# Substitutions in a nanobody against an FHA domain

The surface this nanobody covers is a patch of strands and loops, where hydrophobic side chains lie among charged ones and stretches of exposed backbone. It belongs to an FHA domain-containing protein from Chloroflexota. The structures and binding effects described here may be plausible, but all are computed and none is measured.

Target sequence: MKSKGKLAIHINNFGGATFVVTAPDVEGRIIGRSGNQDGFMPDIDLNDYGAREAGVSRRHAVLVNYGGDVHIIDLDSVNGTFINGERLMPNQPYRFDQGDQISIGNLVLQIEPLAEK

Starting nanobody: QVQLQESGGGLVQAGGSLRLSCAASGTLVSTNNMGWYRQAPGKQREWVAGILTLGFTNYADFVKGRFTISRDNAKNTVFLQMNSLKPEDTAVYYCNREDADFNLDAQPWGKGTQVTVSS

Here is the predicted structure of the unmutated complex.
């Protein structure tokens, strides 16, 4: 999946919700949960979707532009990041495509390019 | 024993720039995710920026476009270039290894470096 334009991020648990983020370029897009009073806000904040109970870390994973394609890196999370049920090694980039199931702890996401009209 | 020594702070007018340095010993900045944090008086320490082992960077919203994190592996040092400084950036700045759940109490901290931005 090319890392350009915008991405739609679908949460398949808890009634389904959609985020829209700018695809990563020089900067990554952090997936995790906000919490506590430290002011930390990930780019994709799963806090309102049962993230704590689902085992989502504060800084759980990051979407990066690696070679022009979107990759995901697990940030040594407590409960892991998975692509289609396979656990990722921490701190390594993994390519994925539209239709893959991305598990952040027990929350399941699907990520796709947002079509431009 | 991990030790972190921050430097480069000072007094600067709003709109100015500073470059902070973090010299590490007892750990390698090349094999750890590294981050900058800041703490203003009466507030909790907050995350500012991070750099991953592979060189990808990420930033808190309040500094995006103004701050740049980098590192020099040969000097075992992490940097924070701070441009377009605002009075709200006034804080003591710290570096450390990043933790996925902000379990930072078990991490050694340096003394930090004071940044003061006057209007």
């Amino acid at each position: 999946m090319k890392s350009k334009g915008k991405l739609a991020i679908h949460i398949n648990n808890f009634g389904g919700a959609t985020f829209v983020v700018t695809a990563p370029d020089v900067e990554g897009r952090i997936i995790g949960r906000s919490g506590n009073q430290d002011g930390f806000m990930p780019d994709i904040d799963l806090n309102d979707y049962g993230a704590r109970e689902a085992g989502v870390s504060r800084r759980h994973a990051v979407l990066v532009n690696y070679g022009g394609d979107v990759h995901i890196i697990d940030l040594d999370s407590v409960n892991g990041t998975f692509i289609n049920g396979e656990r990722l090694m921490p701190n390594q980039p993994y390519r994925f495509d539209q239709g893959d199931q991305i598990s952040i702890g027990n929350l399941v996401l699907q990520i796709e390019p947002l079509a431009e009209k | 024993q991990v030790q972190l020594q921050e430097s480069g702070g000072g007094l600067v007018q709003a709109g100015g720039s500073l470059r902070l340095s973090c010299a590490a010993s007892g750990t390698l900045v090349s094999t750890n995710n590294m981050g900058w944090y800041r703490q203003a008086p009466g507030k909790q320490r907050e995350w500012v920026a991070g750099i991953l082992t592979l060189g990808f960077t990420n930033y808190a919203d309040f500094v995006k476009g103004r701050f740049t994190i980098s590192r020099d592996n040969a000097k075992n040092t992490v940097f924070l270039q701070m441009n377009s400084l605002k009075p709200e950036d006034t804080a003591v700045y710290y570096c450390n290894r990043e933790d996925a759940d902000f379990n930072l109490d078990a991490q050694p901290w340096g003394k930090g470096t004071q940044v003061t931005v006057s209007s």

Numbering runs sequentially along each chain, not by an antibody scheme. Each trial makes a substitution in the working design, the best so far, and is compared with it. Headings name binder residues.

## Trial 1: Tryptophan in place of Glu98

Upon substituting tryptophan for Glu98 in CDR3, the complex is predicted to form less readily. Glutamate makes a salt bridge with the target's Arg59, which a neutral indole cannot do. The variant has no dependable pose, so its own contacts are unknown. Glu98 stays.

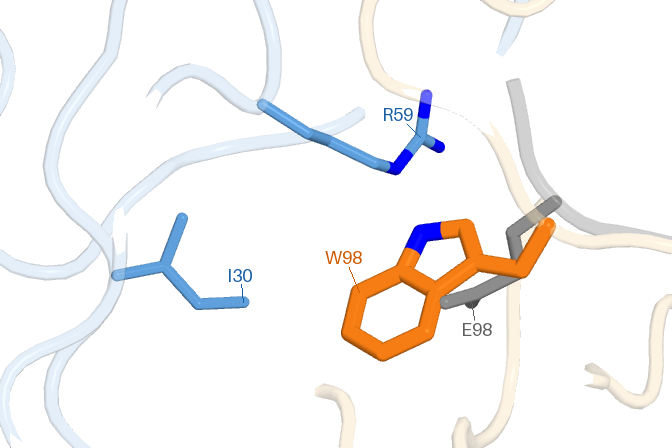
Tryptophan in place of Glu98 near Ile30 and Arg59, with the old side chain gray, the new one orange and target residues blue. Here and below, any dashes link polar atoms that lie close in one sampled model; the text counts only contacts that most of the models share.

## Trial 2: Alanine in place of Tyr59

Once alanine replaces Tyr59 in CDR2, the binder is expected to hold the target more loosely. The tyrosine rests against the target's Glu27, and a methyl group probably covers too little of that surface, although the variant cannot be placed reliably. Tyr59 is kept.

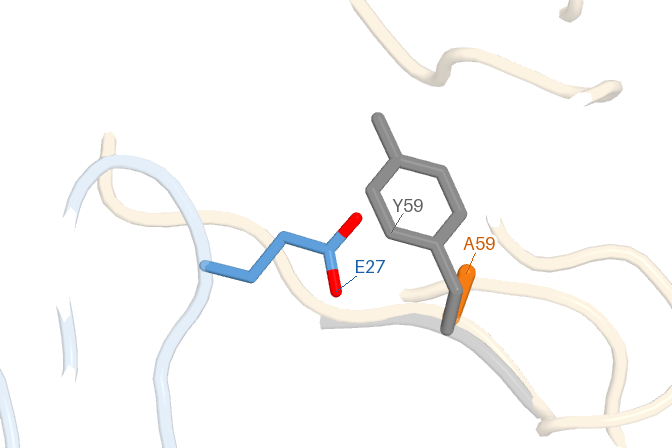
Alanine in place of Tyr59, overlaid on the earlier pose beside the target's Glu27.

## Trial 3: Glutamine in place of Glu98

Predicted binding with glutamine in place of Glu98 is impaired. Glutamine keeps the shape of glutamate but lacks its charge, suggesting that the salt bridge to the target's Arg59 matters in this design. The new pose is too uncertain to confirm that, and glutamate remains.

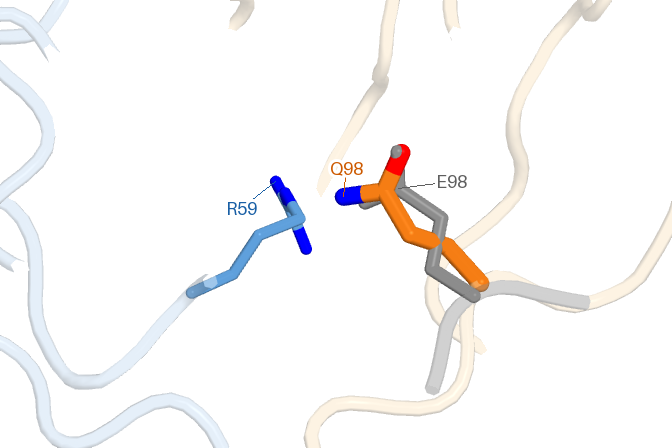
Glutamine in place of Glu98, laid onto the earlier pose near the target's Arg59.

## Trial 4: Glutamine in place of Phe56

With glutamine in place of Phe56 in CDR2, computed binding falls. The phenyl ring lies on the target's Val64, Tyr66 and Ile73, a hydrophobic patch that presumably suits a polar amide poorly. No trustworthy pose emerges, and Phe56 stays.

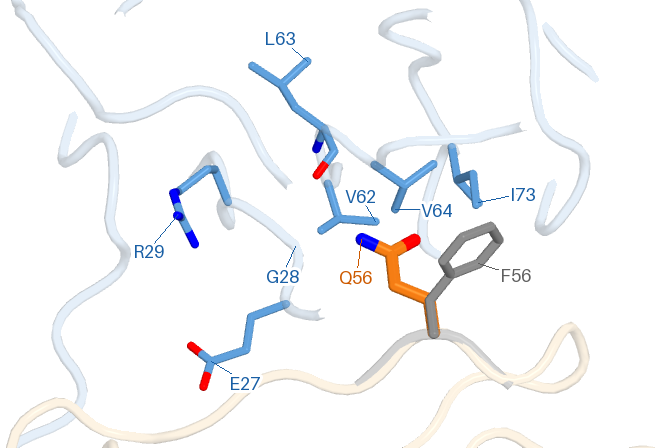
Glutamine in place of Phe56 on the earlier pose, with target residues including Val62, Val64 and Ile73.

## Trial 5: Isoleucine in place of Ala100

The variant with isoleucine in place of Ala100 shows reduced predicted binding. This CDR3 alanine hydrogen-bonds, backbone to backbone, with the target's Arg58 and Arg59. A larger, wholly nonpolar side chain may fit badly so near the target's main chain, though the variant's placement is unresolved. Alanine is retained.

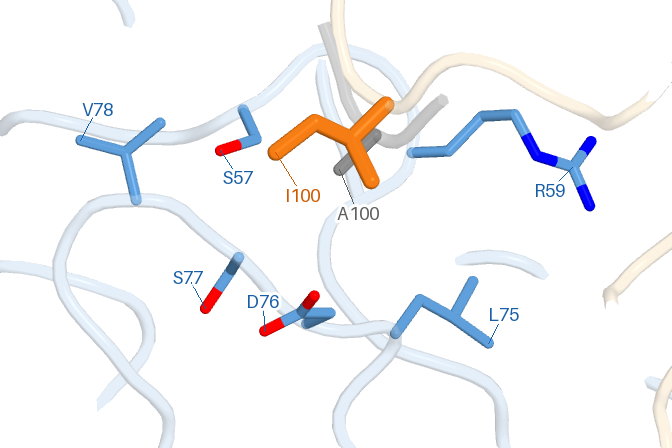
Isoleucine in place of Ala100, with the target's Ser57, Arg59 and Leu75 through Val78.

## Trial 6: Asparagine in place of Thr53

Upon substituting asparagine for Thr53 in CDR2, the modelled complex forms about as readily. Both small polar side chains only graze the target's Asn91, so little appears to be gained or lost. The working design is unchanged.

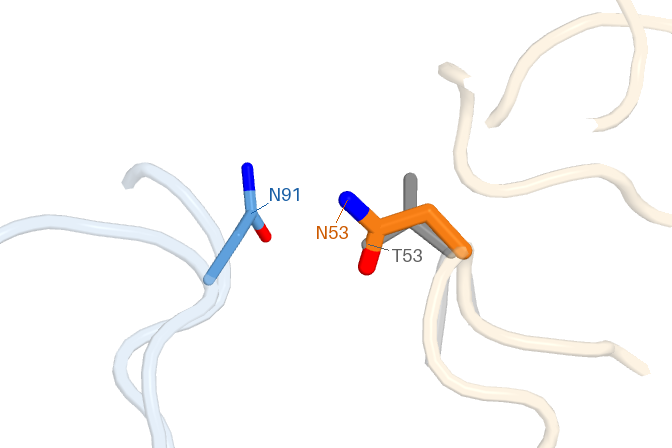
Asparagine in place of Thr53 beside the target's Asn91.

## Trial 7: Threonine in place of Asn33

Once threonine replaces Asn33 in CDR1, the binder is predicted to grip the target more loosely. Asn33 hydrogen-bonds to the target's Asn91, and the shorter threonine may not reach this partner. Without a settled pose that remains an inference. Asn33 stays.

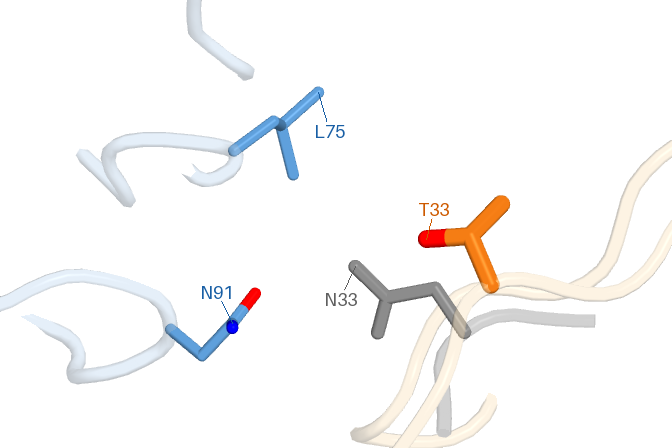
Threonine in place of Asn33 near the target's Leu75 and Asn91.

## Trial 8: Valine in place of Thr57

Computed binding with valine in place of Thr57 in CDR2 is improved. The backbone hydrogen bond to the target's Gly28 survives, and valine, with a methyl where threonine has a hydroxyl, adds hydrophobic contact with the target's Val26.

Neighbouring contacts shift too. The binder's Asn58 trades its hydrogen bond to the target's Arg59 for one to the backbone of Gly28. The target's Glu27 gains a hydrogen bond from the backbone of binder Tyr59 and a salt bridge with binder Lys64. CDR2 seems better seated, and Val57 joins the working design.

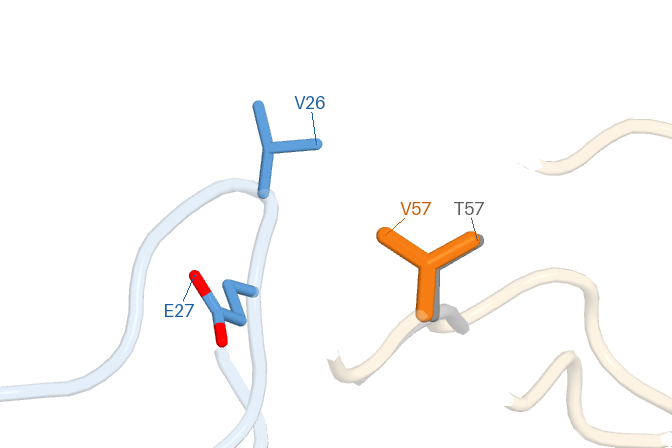
Valine in place of Thr57 beside the target's Val26 and Glu27.

## Trial 9: Tryptophan in place of Glu98, alongside Val57

With tryptophan in place of Glu98 in this background, predicted binding stays about level. The salt bridge goes, but the indole lies against the target's Ile30 and Arg59, perhaps compensating. The binder's Asn58 and Ala100 gain packing on the target's Gly28 and Ser77, respectively. Meanwhile binder Ala100 loses its backbone bond to target Arg58, and binder Phe102 leaves target Asp38 and Phe40.

Set beside trial 1, this shows that a substitution's effect can depend on the rest of the binder. Glu98 is kept.

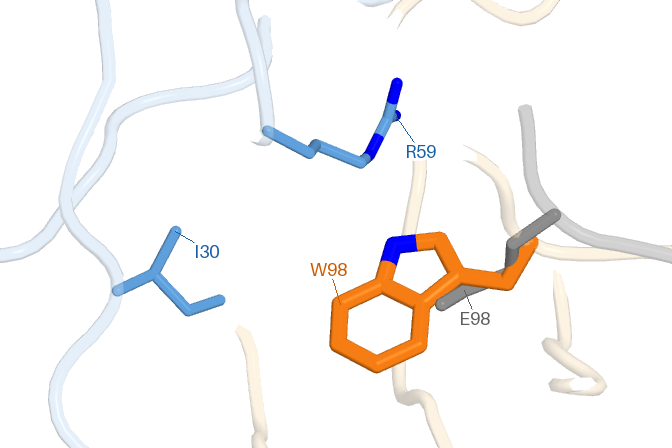
Tryptophan in place of Glu98 with the target's Ile30 and Arg59.

## Trial 10: Serine in place of Phe56

The variant with serine in place of Phe56 shows sharply reduced computed binding. Here the ring covers the target's Val64, Asn65, Tyr66 and Ile73, while the serine variant finds no convincing pose. As with glutamine, a polar replacement probably leaves the hydrophobic patch poorly covered. Phenylalanine remains.

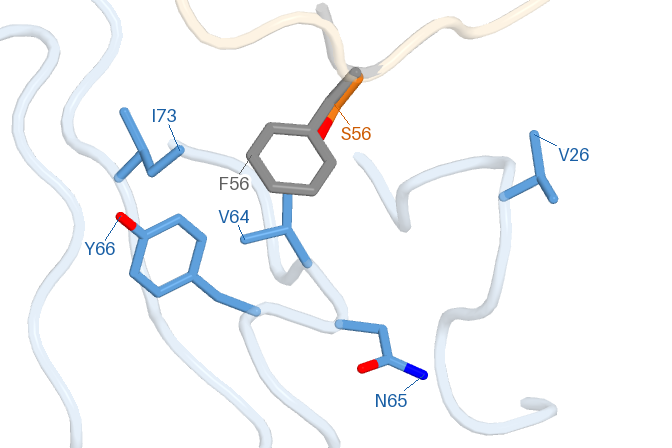
Serine in place of Phe56, overlaid on the earlier pose near the target's Val64, Asn65, Tyr66 and Ile73.

## Trial 11: Leucine in place of Asp101

Upon substituting leucine for Asp101 in CDR3, the complex is expected to form far less readily. Aspartate sits against the target's Ser57 and hydrogen-bonds to it and to the backbone of Arg58. Leucine's side chain can accept no hydrogen bonds, a likely cause, though its position is uncertain. Asp101 stays.

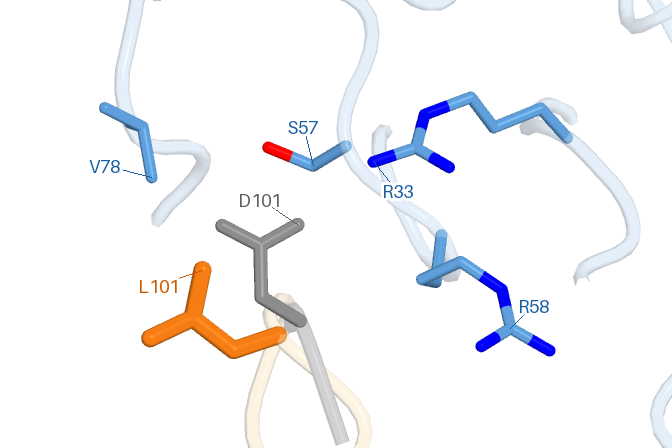
Leucine in place of Asp101 among the target's Arg33, Ser57, Arg58 and Val78.

## Trial 12: Threonine in place of Ala100

Once threonine replaces Ala100, the binder is predicted to bind much as before. It keeps the backbone pairing with the target's Arg58 and Arg59, adds a side-chain hydrogen bond to the Arg59 backbone, and touches the target's Asp76 and Ser77. The binder's Asp101 loses its hydrogen bond to target Ser57, possibly cancelling the gain. Threonine's smaller size and its hydroxyl may explain why it is tolerated where isoleucine is not. Ala100 is retained.

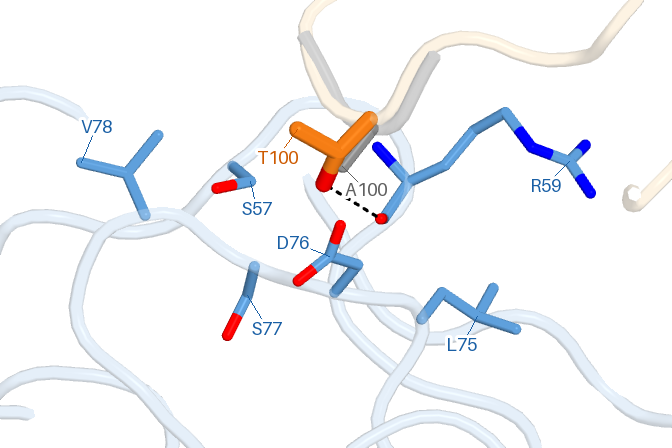
Threonine in place of Ala100, with the target's Ser57, Arg59, Asp76 and Ser77.

## Trial 13: Isoleucine in place of Thr53

Modelled binding with isoleucine in place of Thr53 is improved. Threonine, like asparagine, merely brushes the target's Asn91, whereas isoleucine packs against it. The larger nonpolar side chain probably fills a gap, since even a polar residue offers surface to lean on. Ile53 is carried forward with Val57.

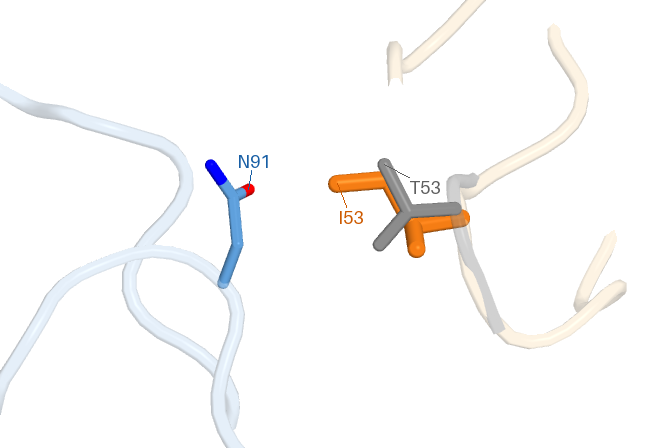
Isoleucine in place of Thr53 beside the target's Asn91.

## Trial 14: Phenylalanine in place of Leu52

With phenylalanine in place of Leu52 in CDR2, predicted binding falls. Leucine contacts the target's Leu75, and the ring keeps that contact while also reaching the target's Ile30. The contacts do not explain the loss, although a rigid ring may fit less comfortably. Leu52 stays.

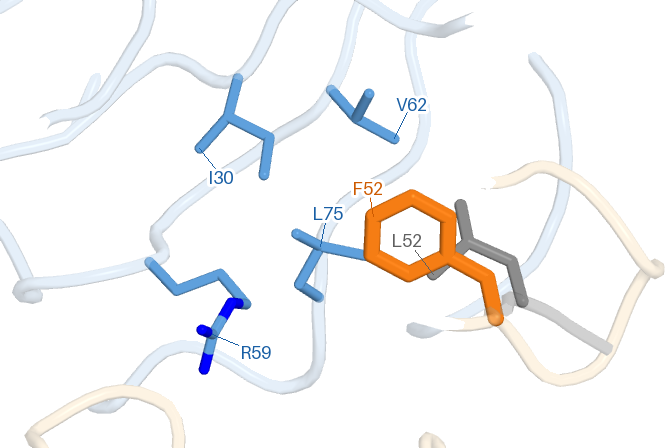
Phenylalanine in place of Leu52 among the target's Ile30, Arg59, Val62 and Leu75.

## Trial 15: Leucine in place of Tyr59

The variant with leucine in place of Tyr59 shows essentially unchanged computed binding. Leucine preserves both the packing and the backbone hydrogen bond with the target's Glu27, though the binder's Phe56 slips off target Asn65. Taken with the earlier alanine trial, this suggests that bulk matters more than aromaticity here. Tyrosine is kept.

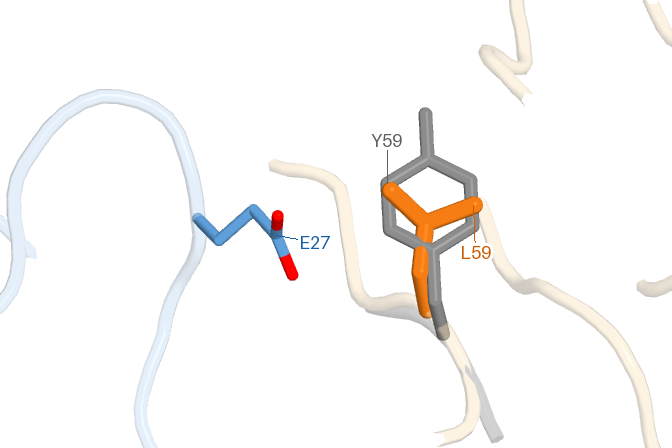
Leucine in place of Tyr59 beside the target's Glu27.

## Trial 16: Leucine in place of Asn58

Upon substituting leucine for Asn58 in CDR2, the complex is predicted to form far more readily. By this stage asparagine simply rests on the target's Ile30. Leucine, similar in size but nonpolar, covers both Ile30 and Gly28, probably burying this surface without the cost of stripping water from an amide.

The binder's Lys64 gains packing on target Glu27, while binder Phe56 loses touch with target Asn65. Like charges also draw close, binder Asp61 to target Asp43 and binder Lys64 to target Arg29, apparently without outweighing the gain. Leu58 enters the working design.

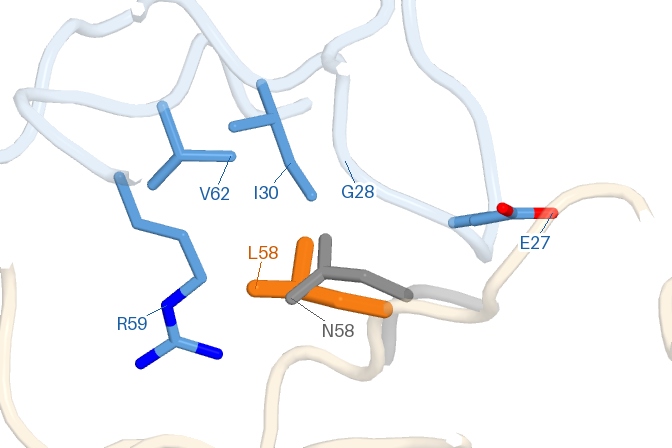
Leucine in place of Asn58 with the target's Glu27, Gly28, Ile30, Arg59 and Val62.

## Trial 17: Phenylalanine in place of Leu52, alongside Leu58

Once phenylalanine replaces Leu52 in this background, the binder is expected to hold the target much more loosely. Like leucine, the ring contacts only the target's Leu75. The binder's Lys64 loses its packing on target Glu27 and moves away from target Arg29. These changes hardly account for so large a drop, but both phenylalanine trials are consistent with limited room here. Leu52 remains.

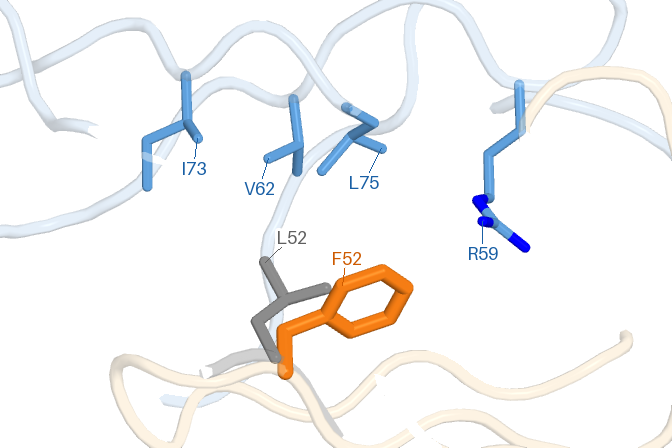
Phenylalanine in place of Leu52 near the target's Arg59, Val62, Ile73 and Leu75.

## The resulting design

The best design overall has isoleucine in place of Thr53, valine in place of Thr57 and leucine in place of Asn58, all in CDR2. Its modelled interface is confident, and it is predicted to bind far better than the starting nanobody.

Final sequence: QVQLQESGGGLVQAGGSLRLSCAASGTLVSTNNMGWYRQAPGKQREWVAGILILGFVLYADFVKGRFTISRDNAKNTVFLQMNSLKPEDTAVYYCNREDADFNLDAQPWGKGTQVTVSS

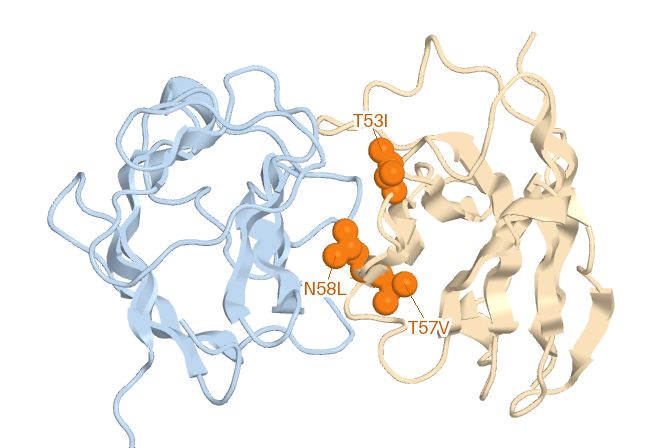
The whole final complex, with the target pale blue, the binder pale orange and the side chains that differ from the start as orange spheres.

## What this target wants from a binder

The predictions favor a largely hydrophobic CDR2. Binder Phe56 covers the target's Val64, Tyr66 and Ile73, and Leu52 meets its Leu75. Aliphatic side chains suit binder position 53 against target Asn91, position 57 against Val26, and position 58 against Gly28 and Ile30. Position 59 appears to need tyrosine or leucine bulk beside the target's Glu27.

Elsewhere they favor polar partners: binder Asn33 for target Asn91, and binder Asp101 for target Ser57, Arg58 and, in the final model, a salt bridge with Arg33. Alanine or threonine at binder position 100 preserves the backbone pairing with target Arg58 and Arg59. Glutamate at 98 is the dependable partner for that Arg59, with tryptophan tolerated only in the Val57 background. The binder's Trp47 and Phe102 also pack on the target's Phe40, but are untested.

The predictions argue against polar residues at binder position 56, phenylalanine at 52, alanine at 59, threonine at 33, glutamine at 98, isoleucine at 100 and leucine at 101. They favor added hydrophobic bulk where it fits the surface and leaves the polar anchors intact.